# Fitting a nanobody to a Pseudomonas DUF5629 protein

How do you grip a surface where charged side chains, hydrophobic groups and exposed backbone lie side by side? Every polar group you cover gives up water and needs a partner in return, while the hydrophobic groups need a close fit. That is the problem at our site on a DUF5629 domain-containing protein from Pseudomonas.

Here is the target: MSRTLIDALEQADMLEVEGLHAFEFDLYEVEADDDIELEVRALEGKQQLCWAFNHAELLAARYDEEQDLWVVTQDGKEYWVRCYDAYGAEGDDA

And here is our starting binder, a nanobody: EVQLVESGGGLVQPGGSLRLSCAASGFTIKFYFMSWVRQAPGKGLEWIGEILGSGDTNYNPSLKSLVTISRDNSKNTLYLQMNSLRAEDTATYYCTAKRRVLVVGGLDFDYWGQGTTVTVSS

The two are predicted to dock like this:
Amino acid sequence: MSRTLIDALEQADMLEVEGLHAFEFDLYEVEADDDIELEVRALEGKQQLCWAFNHAELLAARYDEEQDLWVVTQDGKEYWVRCYDAYGAEGDDA
Amino acid sequence: EVQLVESGGGLVQPGGSLRLSCAASGFTIKFYFMSWVRQAPGKGLEWIGEILGSGDTNYNPSLKSLVTISRDNSKNTLYLQMNSLRAEDTATYYCTAKRRVLVVGGLDFDYWGQGTTVTVSS
Repeated sequence: MSRTLIDALEQADMLEVEGLHAFEFDLYEVEADDDIELEVRALEGKQQLCWAFNHAELLAARYDEEQDLWVVTQDGKEYWVRCYDAYGAEGDDA
Repeated sequence: EVQLVESGGGLVQPGGSLRLSCAASGFTIKFYFMSWVRQAPGKGLEWIGEILGSGDTNYNPSLKSLVTISRDNSKNTLYLQMNSLRAEDTATYYCTAKRRVLVVGGLDFDYWGQGTTVTVSS
């Protein structure tokens, strides 16, 4: 059973896109492959950046096990997305 | 194919108000970063503001009290409400769309309308 980036996003408490911590992200319910499903907002210094990825792009994303991140391709460019859940942090193994 | 068509420009007196419309076709505006940009005669492009997929808006701080961006997703139409207009608001106003990475306050857009001209004069 293959896990998708959409599955990971549904469980995520935090995201990084291109190494930037998202201060907000929205995961929409969509009907079509080209509908934007994920919108992510982050700061790079004082500048705000927003990314938008559609359903097809998220479904096609590949997981990179070595880096523990997802690679989303949009218009021939790759974007690195990392998902974090609340209990993925070290420190409560006992 | 994508089209953005602005309308509602014209002559208005100082202190007046005006609402511009941008009819979009070929894509669904709620899934794009939509923005308004203007260009005064002989000047460079000036970012007015944007509306995100969420409906959240960001504005140029120098214009924030004078403008409101809204949309009607059922009509696939973006709006710019402008109030207390001044002579320096005379410009061509452009509707823009960005699908990918948006730099807030930036001017890099995938699609541009033809523009609608607003003239503020007594």

Every structure and outcome we discuss is a computed prediction, with no laboratory measurement behind it. Numbering runs sequentially along each chain, without an antibody scheme. Each trial makes a mutation in the best design so far, which we call the reference.

## Trial 1: F31→Y

We begin in CDR1, where the binder's F31 rests against the target's loop residues D35 and I36. F31→Y adds a hydroxyl to the ring.

Compared with the reference, this binder shows a loss of predicted affinity. It cannot be placed reliably, so we have no new contacts to read. Perhaps the loop has no room for a longer aromatic group. We keep F31.

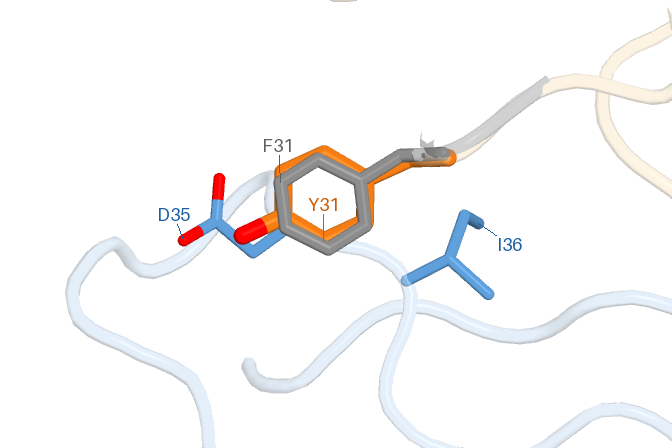
F31→Y, overlaid on the earlier pose, with the old side chain gray, the new one orange and target residues D35 and I36 blue. In every panel, a dashed line is a polar contact in that particular model; only those that persist from model to model count as bonds in the text.

## Trial 2: S54→N

In CDR2, the binder's S54 hydrogen-bonds to R41 on a target strand. S54→N replaces its hydroxyl with a longer amide.

With this mutation, the modelled interaction is undermined. The variant's position is uncertain, but the amide may be too long for a spacing that suits serine. S54 stays.

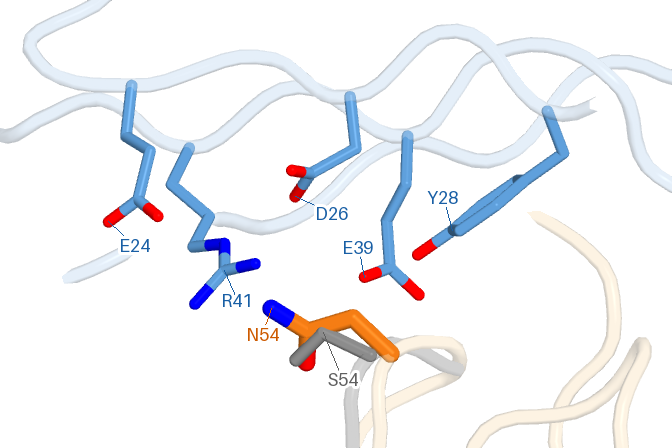
S54→N, overlaid on the earlier pose, near target residues E24, D26, Y28, E39 and R41.

## Trial 3: F33→M

The ring of F33, in CDR1, lies against the target's strand residues E39, C50, W51 and A52. F33→M offers them a flexible hydrophobic chain.

The modelling suggests that this loosens binding relative to the reference. No dependable pose emerges; plausibly, methionine cannot reproduce the ring's broad, rigid face. We set it aside.

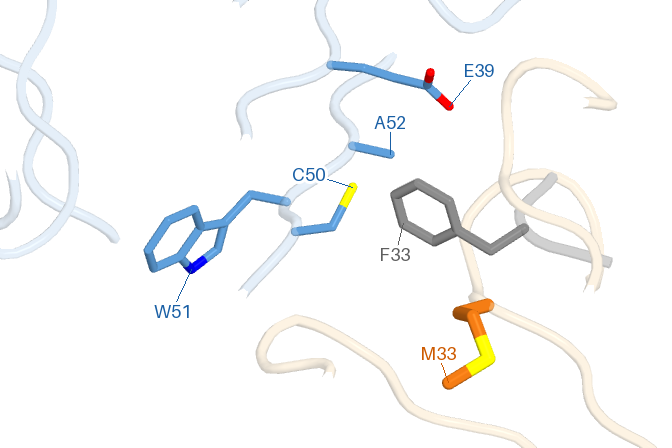
F33→M with target residues E39, C50, W51 and A52.

## Trial 4: L102→R

Now to CDR3, where the binder's L102 forms a backbone-to-backbone hydrogen bond with the target's C50. L102→R introduces a long, positive side chain.

On predicted binding, the advantage goes to the reference. Arginine has the same backbone groups, and without a trustworthy pose the contacts cannot explain the loss. Its size or charge may disturb the pairing. Leucine remains.

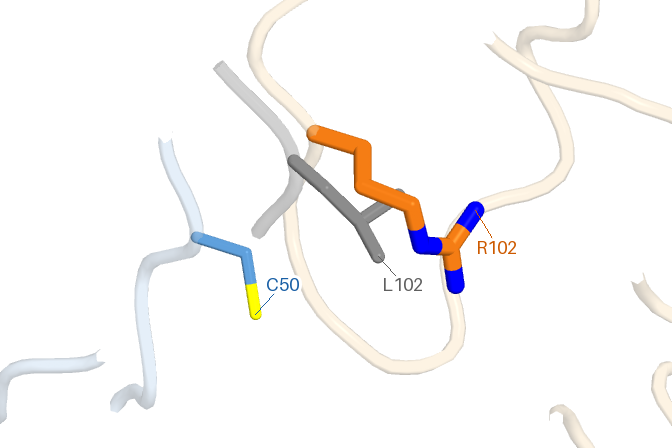
L102→R beside target residue C50.

## Trial 5: V101→D

Next door, the binder's V101 nestles against the target's aromatic W51 and Y79. V101→D puts a carboxylate there.

The binder carrying it shows lower computed affinity than the reference, and its placement is unresolved. The likely cost is stripping water from a charge beside rings that offer little compensation. We retain valine.

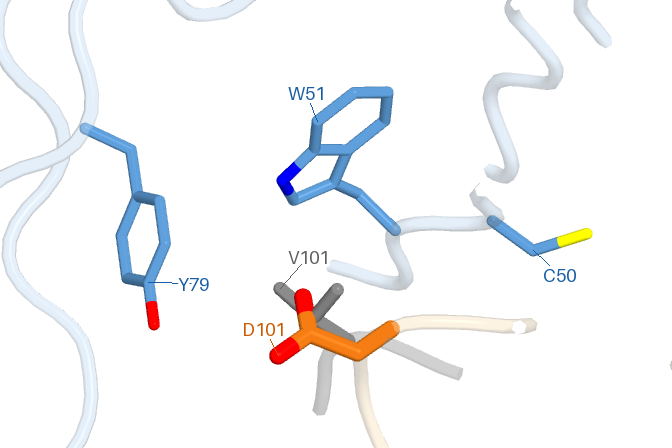
V101→D, overlaid on the earlier pose, with target residues C50, W51 and Y79.

## Trial 6: F33→L

We return to the binder's F33 and its contacts with the target's E39, C50, W51 and A52. F33→L substitutes a branched aliphatic group.

The mutation is predicted to weaken the interaction, and it leaves no reliable geometry. Taken with methionine, it suggests that hydrophobicity alone is insufficient here. The reference is unchanged.

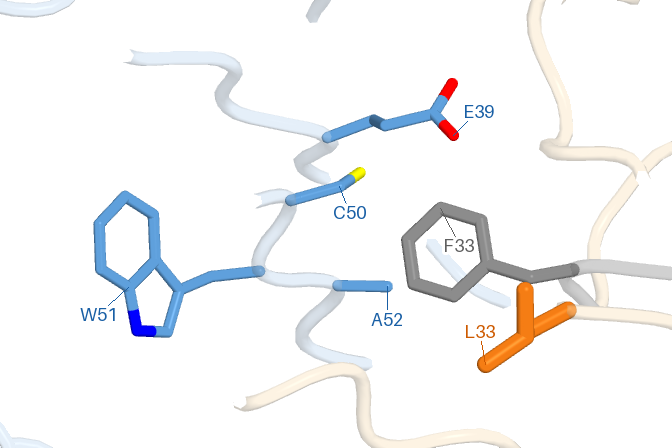
F33→L with target residues E39, C50, W51 and A52.

## Trial 7: F31→N

The binder's F31 still leans on the target's D35 and I36. F31→N exchanges the ring for a small polar amide.

The modelled complex suggests tighter binding than the reference. N31 hydrogen-bonds to the backbone of the target's D34, and the binder's K30 and R99 gain salt bridges to the target's D35 and E57, respectively. The binder's D56 is no longer close to the like-charged target E24, although binder F33 loses touch with target E39, and binder L52 with target R41.

A compact hydrogen-bonding group probably suits this acidic loop better than either aromatic ring. We carry N31 forward.

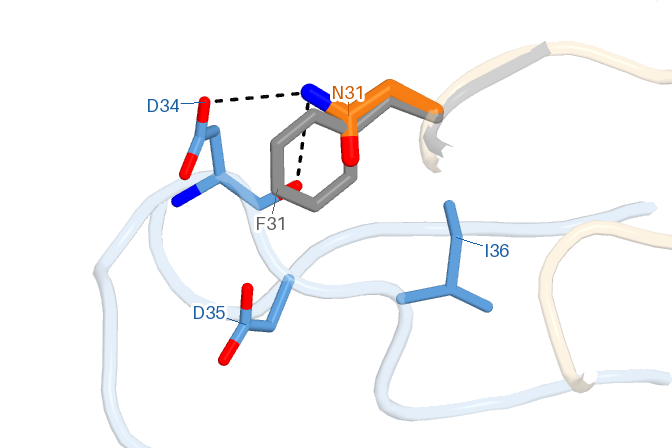
F31→N, with the old binder overlaid on the new pose, beside target residues D34, D35 and I36.

## Trial 8: T28→L

T28, in the binder's CDR1, has no steady contact with the target. T28→L makes it larger and more hydrophobic.

Against the reference, predicted binding is about a tie. L28 only grazes the target's D34, presumably burying too little surface to matter. We stay with threonine.

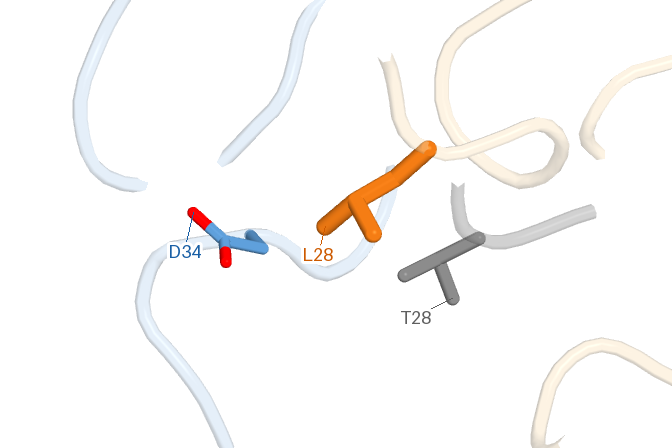
T28→L near target residue D34.

## Trial 9: K30→H

The binder's K30, also in CDR1, now forms a salt bridge with the target's D35. K30→H brings in a shorter, mostly neutral side chain.

Compared with the reference, the variant shows essentially no change in expected affinity. The bridge disappears, and H30 just brushes the target's D34, D35 and I36. That ion pair may contribute little, as is common when water competes. K30 stays.

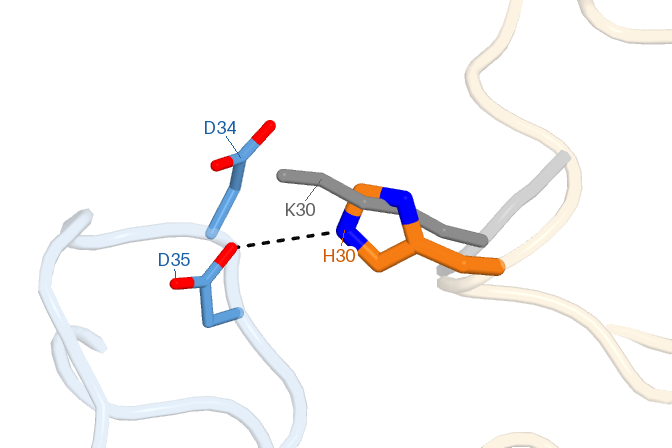
K30→H near target residues D34 and D35.

## Trial 10: R100→L

In the current reference, CDR3's R100 makes only glancing contact with the target's Q74, D75 and Y79. R100→L replaces it with a branched hydrocarbon.

Because of this mutation, the computed interaction suffers. There is no credible pose, and such faint original contacts do not explain the result. Leucine may simply put hydrophobic bulk in an awkward, polar spot. We leave it behind.

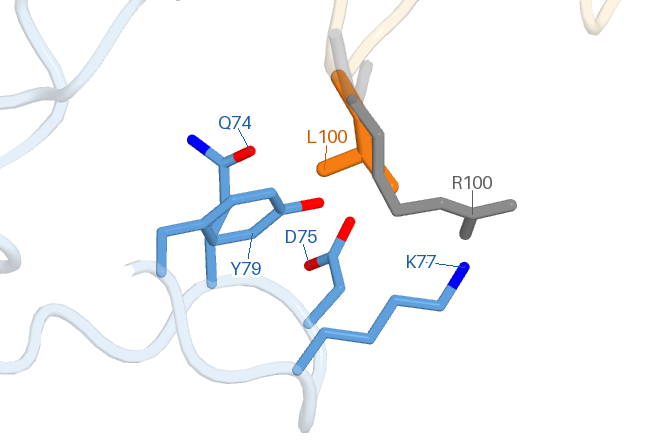
R100→L with target residues Q74, D75, K77 and Y79.

## Trial 11: V103→T

Further along CDR3, V103 sits against the target's strand residues Q47 and L49. V103→T preserves the shape while swapping a methyl for a hydroxyl.

The prediction is much looser binding than the reference, with no settled placement. We can infer that this position needs a nonpolar surface, perhaps because a covered hydroxyl finds no partner. V103 is retained.

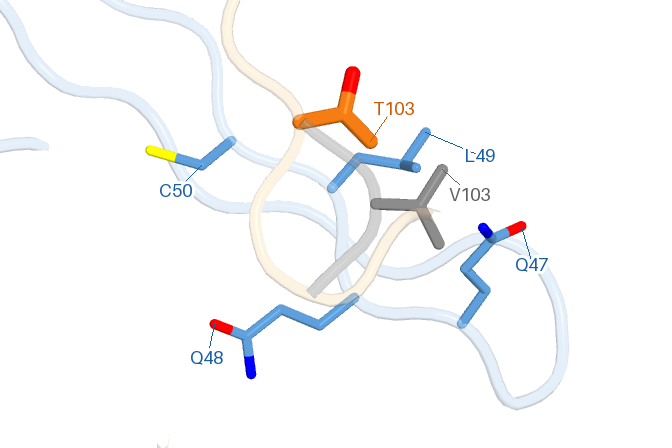
V103→T with target residues Q47, Q48, L49 and C50.

## Trial 12: F33→L

With N31 in place, the binder's F33 touches the target's C50, W51 and A52. Here is F33→L in that background.

For predicted binding, the reference has a large advantage, and the variant again lacks a reliable pose. The contacts gained with N31 apparently cannot make up for losing this ring, so F33 stays.

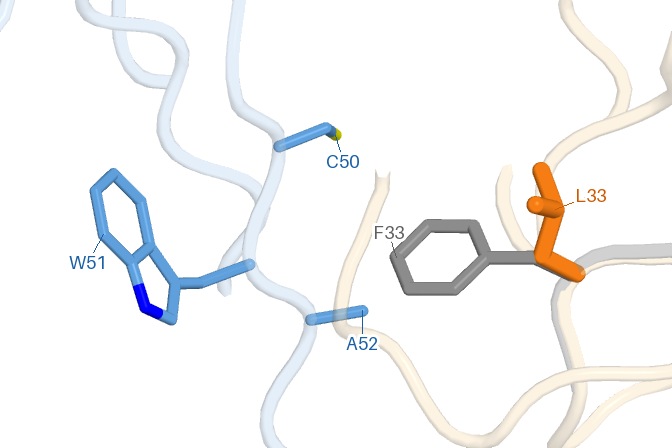
F33→L, overlaid on the earlier pose, with target residues C50, W51 and A52.

## Trial 13: L102→F

The binder's L102 still pairs its backbone with that of the target's C50. L102→F keeps the position hydrophobic and enlarges it.

This binder shows a steep loss of predicted affinity against the reference. Its contacts are uncertain, but phenylalanine and arginine are both larger than leucine, so crowding of the paired backbones is a reasonable guess. We keep leucine.

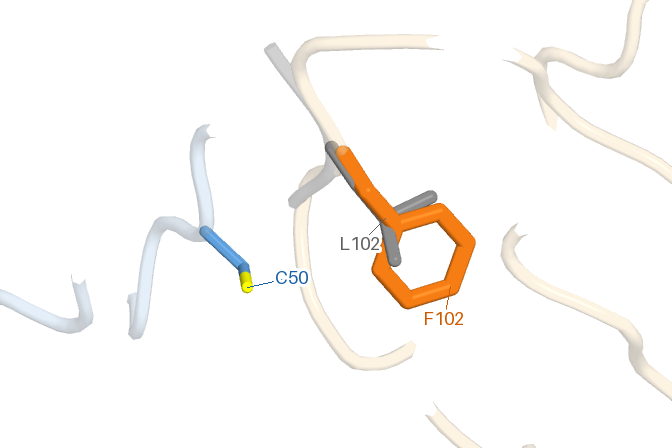
L102→F beside target residue C50.

## Trial 14: G53→I

In CDR2, G53 hydrogen-bonds through its backbone to the target's E39. G53→I adds a branched hydrophobic side chain where there is none.

With this mutation, the modelled interaction is greatly reinforced. I53 keeps the backbone bond and fits against the target's Y28, I36, E39 and A52. The binder's N31 gains packing and a hydrogen bond with the target's D35, plus a bond to the backbone of I36. Meanwhile, the binder's S54 gives up contact with the target's Y28 and a hydrogen bond to E39.

Isoleucine seems to fill a largely hydrophobic hollow that glycine leaves empty. The design with N31 and I53 becomes our reference.

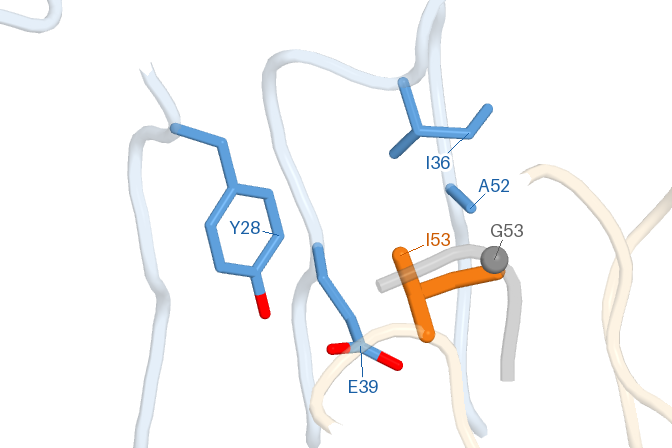
G53→I with target residues Y28, I36, E39 and A52.

## Trial 15: L52→R

The neighbouring binder residue, L52, now lies against the target's R41 and C50. L52→R brings a positive charge to a region with both acidic and basic groups.

The modelled complex points to far looser binding than the reference. R52 still touches the target's R41, placing like charges together, and loses C50. The binder's I53 loses its bond to target E39 and its contact with A52, and binder S54 loses its bond to target R41.

Repulsion probably unsettles CDR2, outweighing the contacts gained by the binder's F33, R100 and V101. L52 remains.

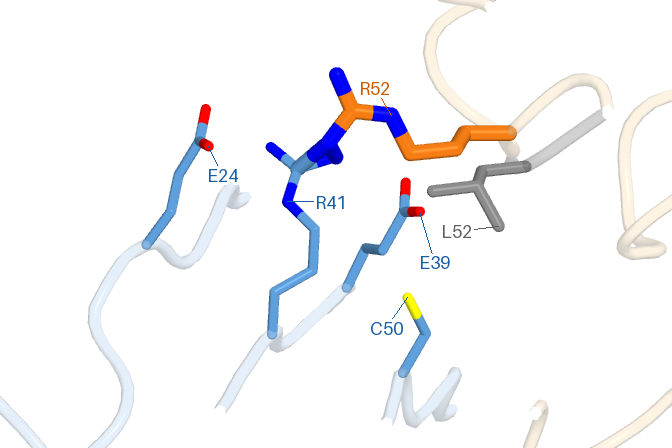
L52→R with target residues E24, E39, R41 and C50.

## Trial 16: I53→Y

The binder's I53 contacts the target's Y28, I36, E39 and A52. I53→Y offers them a larger, aromatic side chain with a hydroxyl.

Predicted binding favors the reference by a wide margin. Y53 still touches the target's Y28 and I36, keeps its backbone bond to E39 and adds a hydrogen bond to the backbone of I36. But packing against E39 and A52 goes, as do binder N31's contacts with target D35 and its bond to I36.

The ring may fit the hollow poorly and displace N31, despite contacts gained by the binder's R100 and V101. We keep I53.

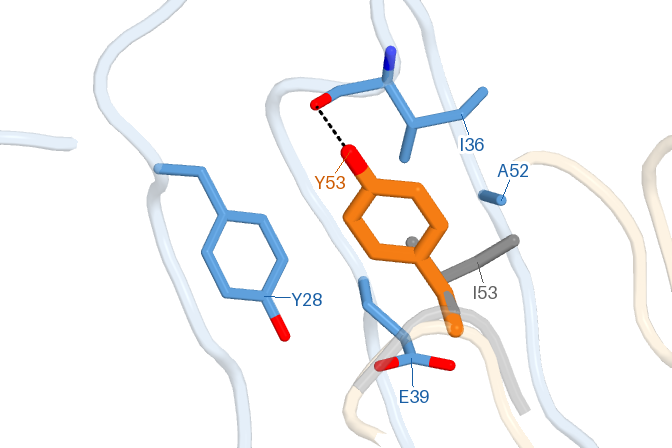
I53→Y with target residues Y28, I36, E39 and A52.

## Trial 17: L102→V

Back in CDR3, L102→V shortens the side chain of the residue whose backbone pairs with the target's C50.

Relative to the reference, computed affinity is about unchanged, and the backbone bond survives. The salt bridge to target E57 passes from binder R99 to R100, R99 loses contact with target D75, and binder N31 loses its bond to target D34. Position 102 appears to work mainly through its backbone, provided the side chain stays modest. We continue with leucine.

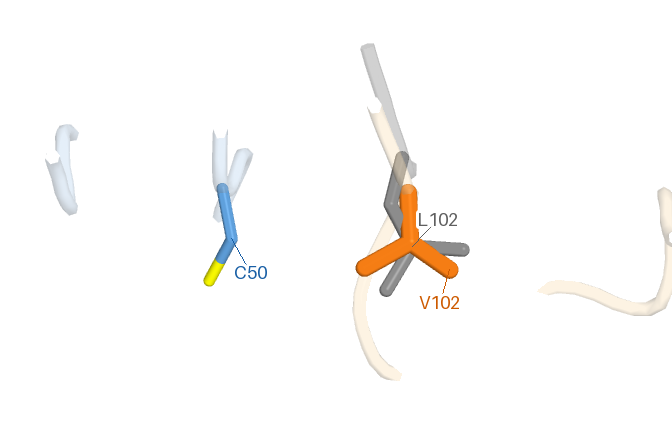
L102→V beside target residue C50.

## Trial 18: R100→G

The binder's R100 now rests against the target's Q74 and D75, forming a salt bridge with D75 while lying near the positive K77. R100→G removes the side chain altogether.

Through this mutation, the predicted interaction is strengthened. G100 makes a backbone-to-backbone hydrogen bond with the target's A52, and the binder's V101 regains contact with the target's Y79.

Glycine's small size and flexibility may let CDR3 extend its pairing along the target strand. Relief of charge repulsion is unlikely to be the whole story, since leucine also removes the charge and fares worse, albeit in an earlier background. We carry G100 forward.

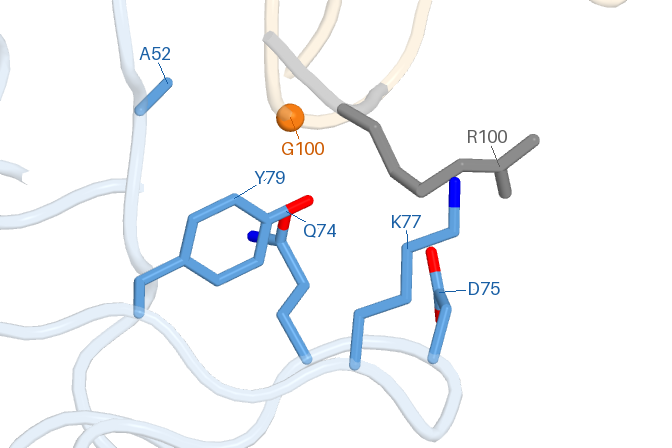
R100→G with target residues A52, Q74, D75, K77 and Y79.

## What this target wants from a binder

The best design combines F31→N, G53→I and R100→G. It is predicted to bind far better than the start, with a confidently modelled interface.

Here is its sequence: EVQLVESGGGLVQPGGSLRLSCAASGFTIKNYFMSWVRQAPGKGLEWIGEILISGDTNYNPSLKSLVTISRDNSKNTLYLQMNSLRAEDTATYYCTAKRGVLVVGGLDFDYWGQGTTVTVSS

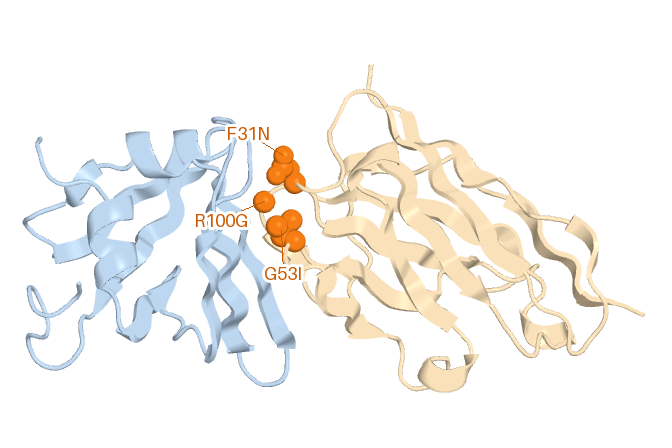
The whole final complex, with the target pale blue, the binder pale orange and the side chains that differ from the start as orange spheres.

The predictions favor a CDR3 whose backbone at positions 100, 102 and 104 pairs with the target's A52, C50 and Q48. That goes with glycine at 100, leucine or valine at 102, and nonpolar valines at 101 and 103. In CDR1, they favor a small amide at 31 for the target's acidic loop and a phenylalanine ring at 33 over its strand. In CDR2, they favor isoleucine at 53 for the hydrophobic hollow, with L52, S54 and D56 meeting the target's R41. Binder positions 28 and 30 seem more forgiving.

As for what to avoid in the binder, the predictions count against aromatic rings at 31, 53 and 102, arginine at 52 or 102, methionine or leucine at 33, asparagine at 54, leucine at 100, and polar replacements at 101 and 103.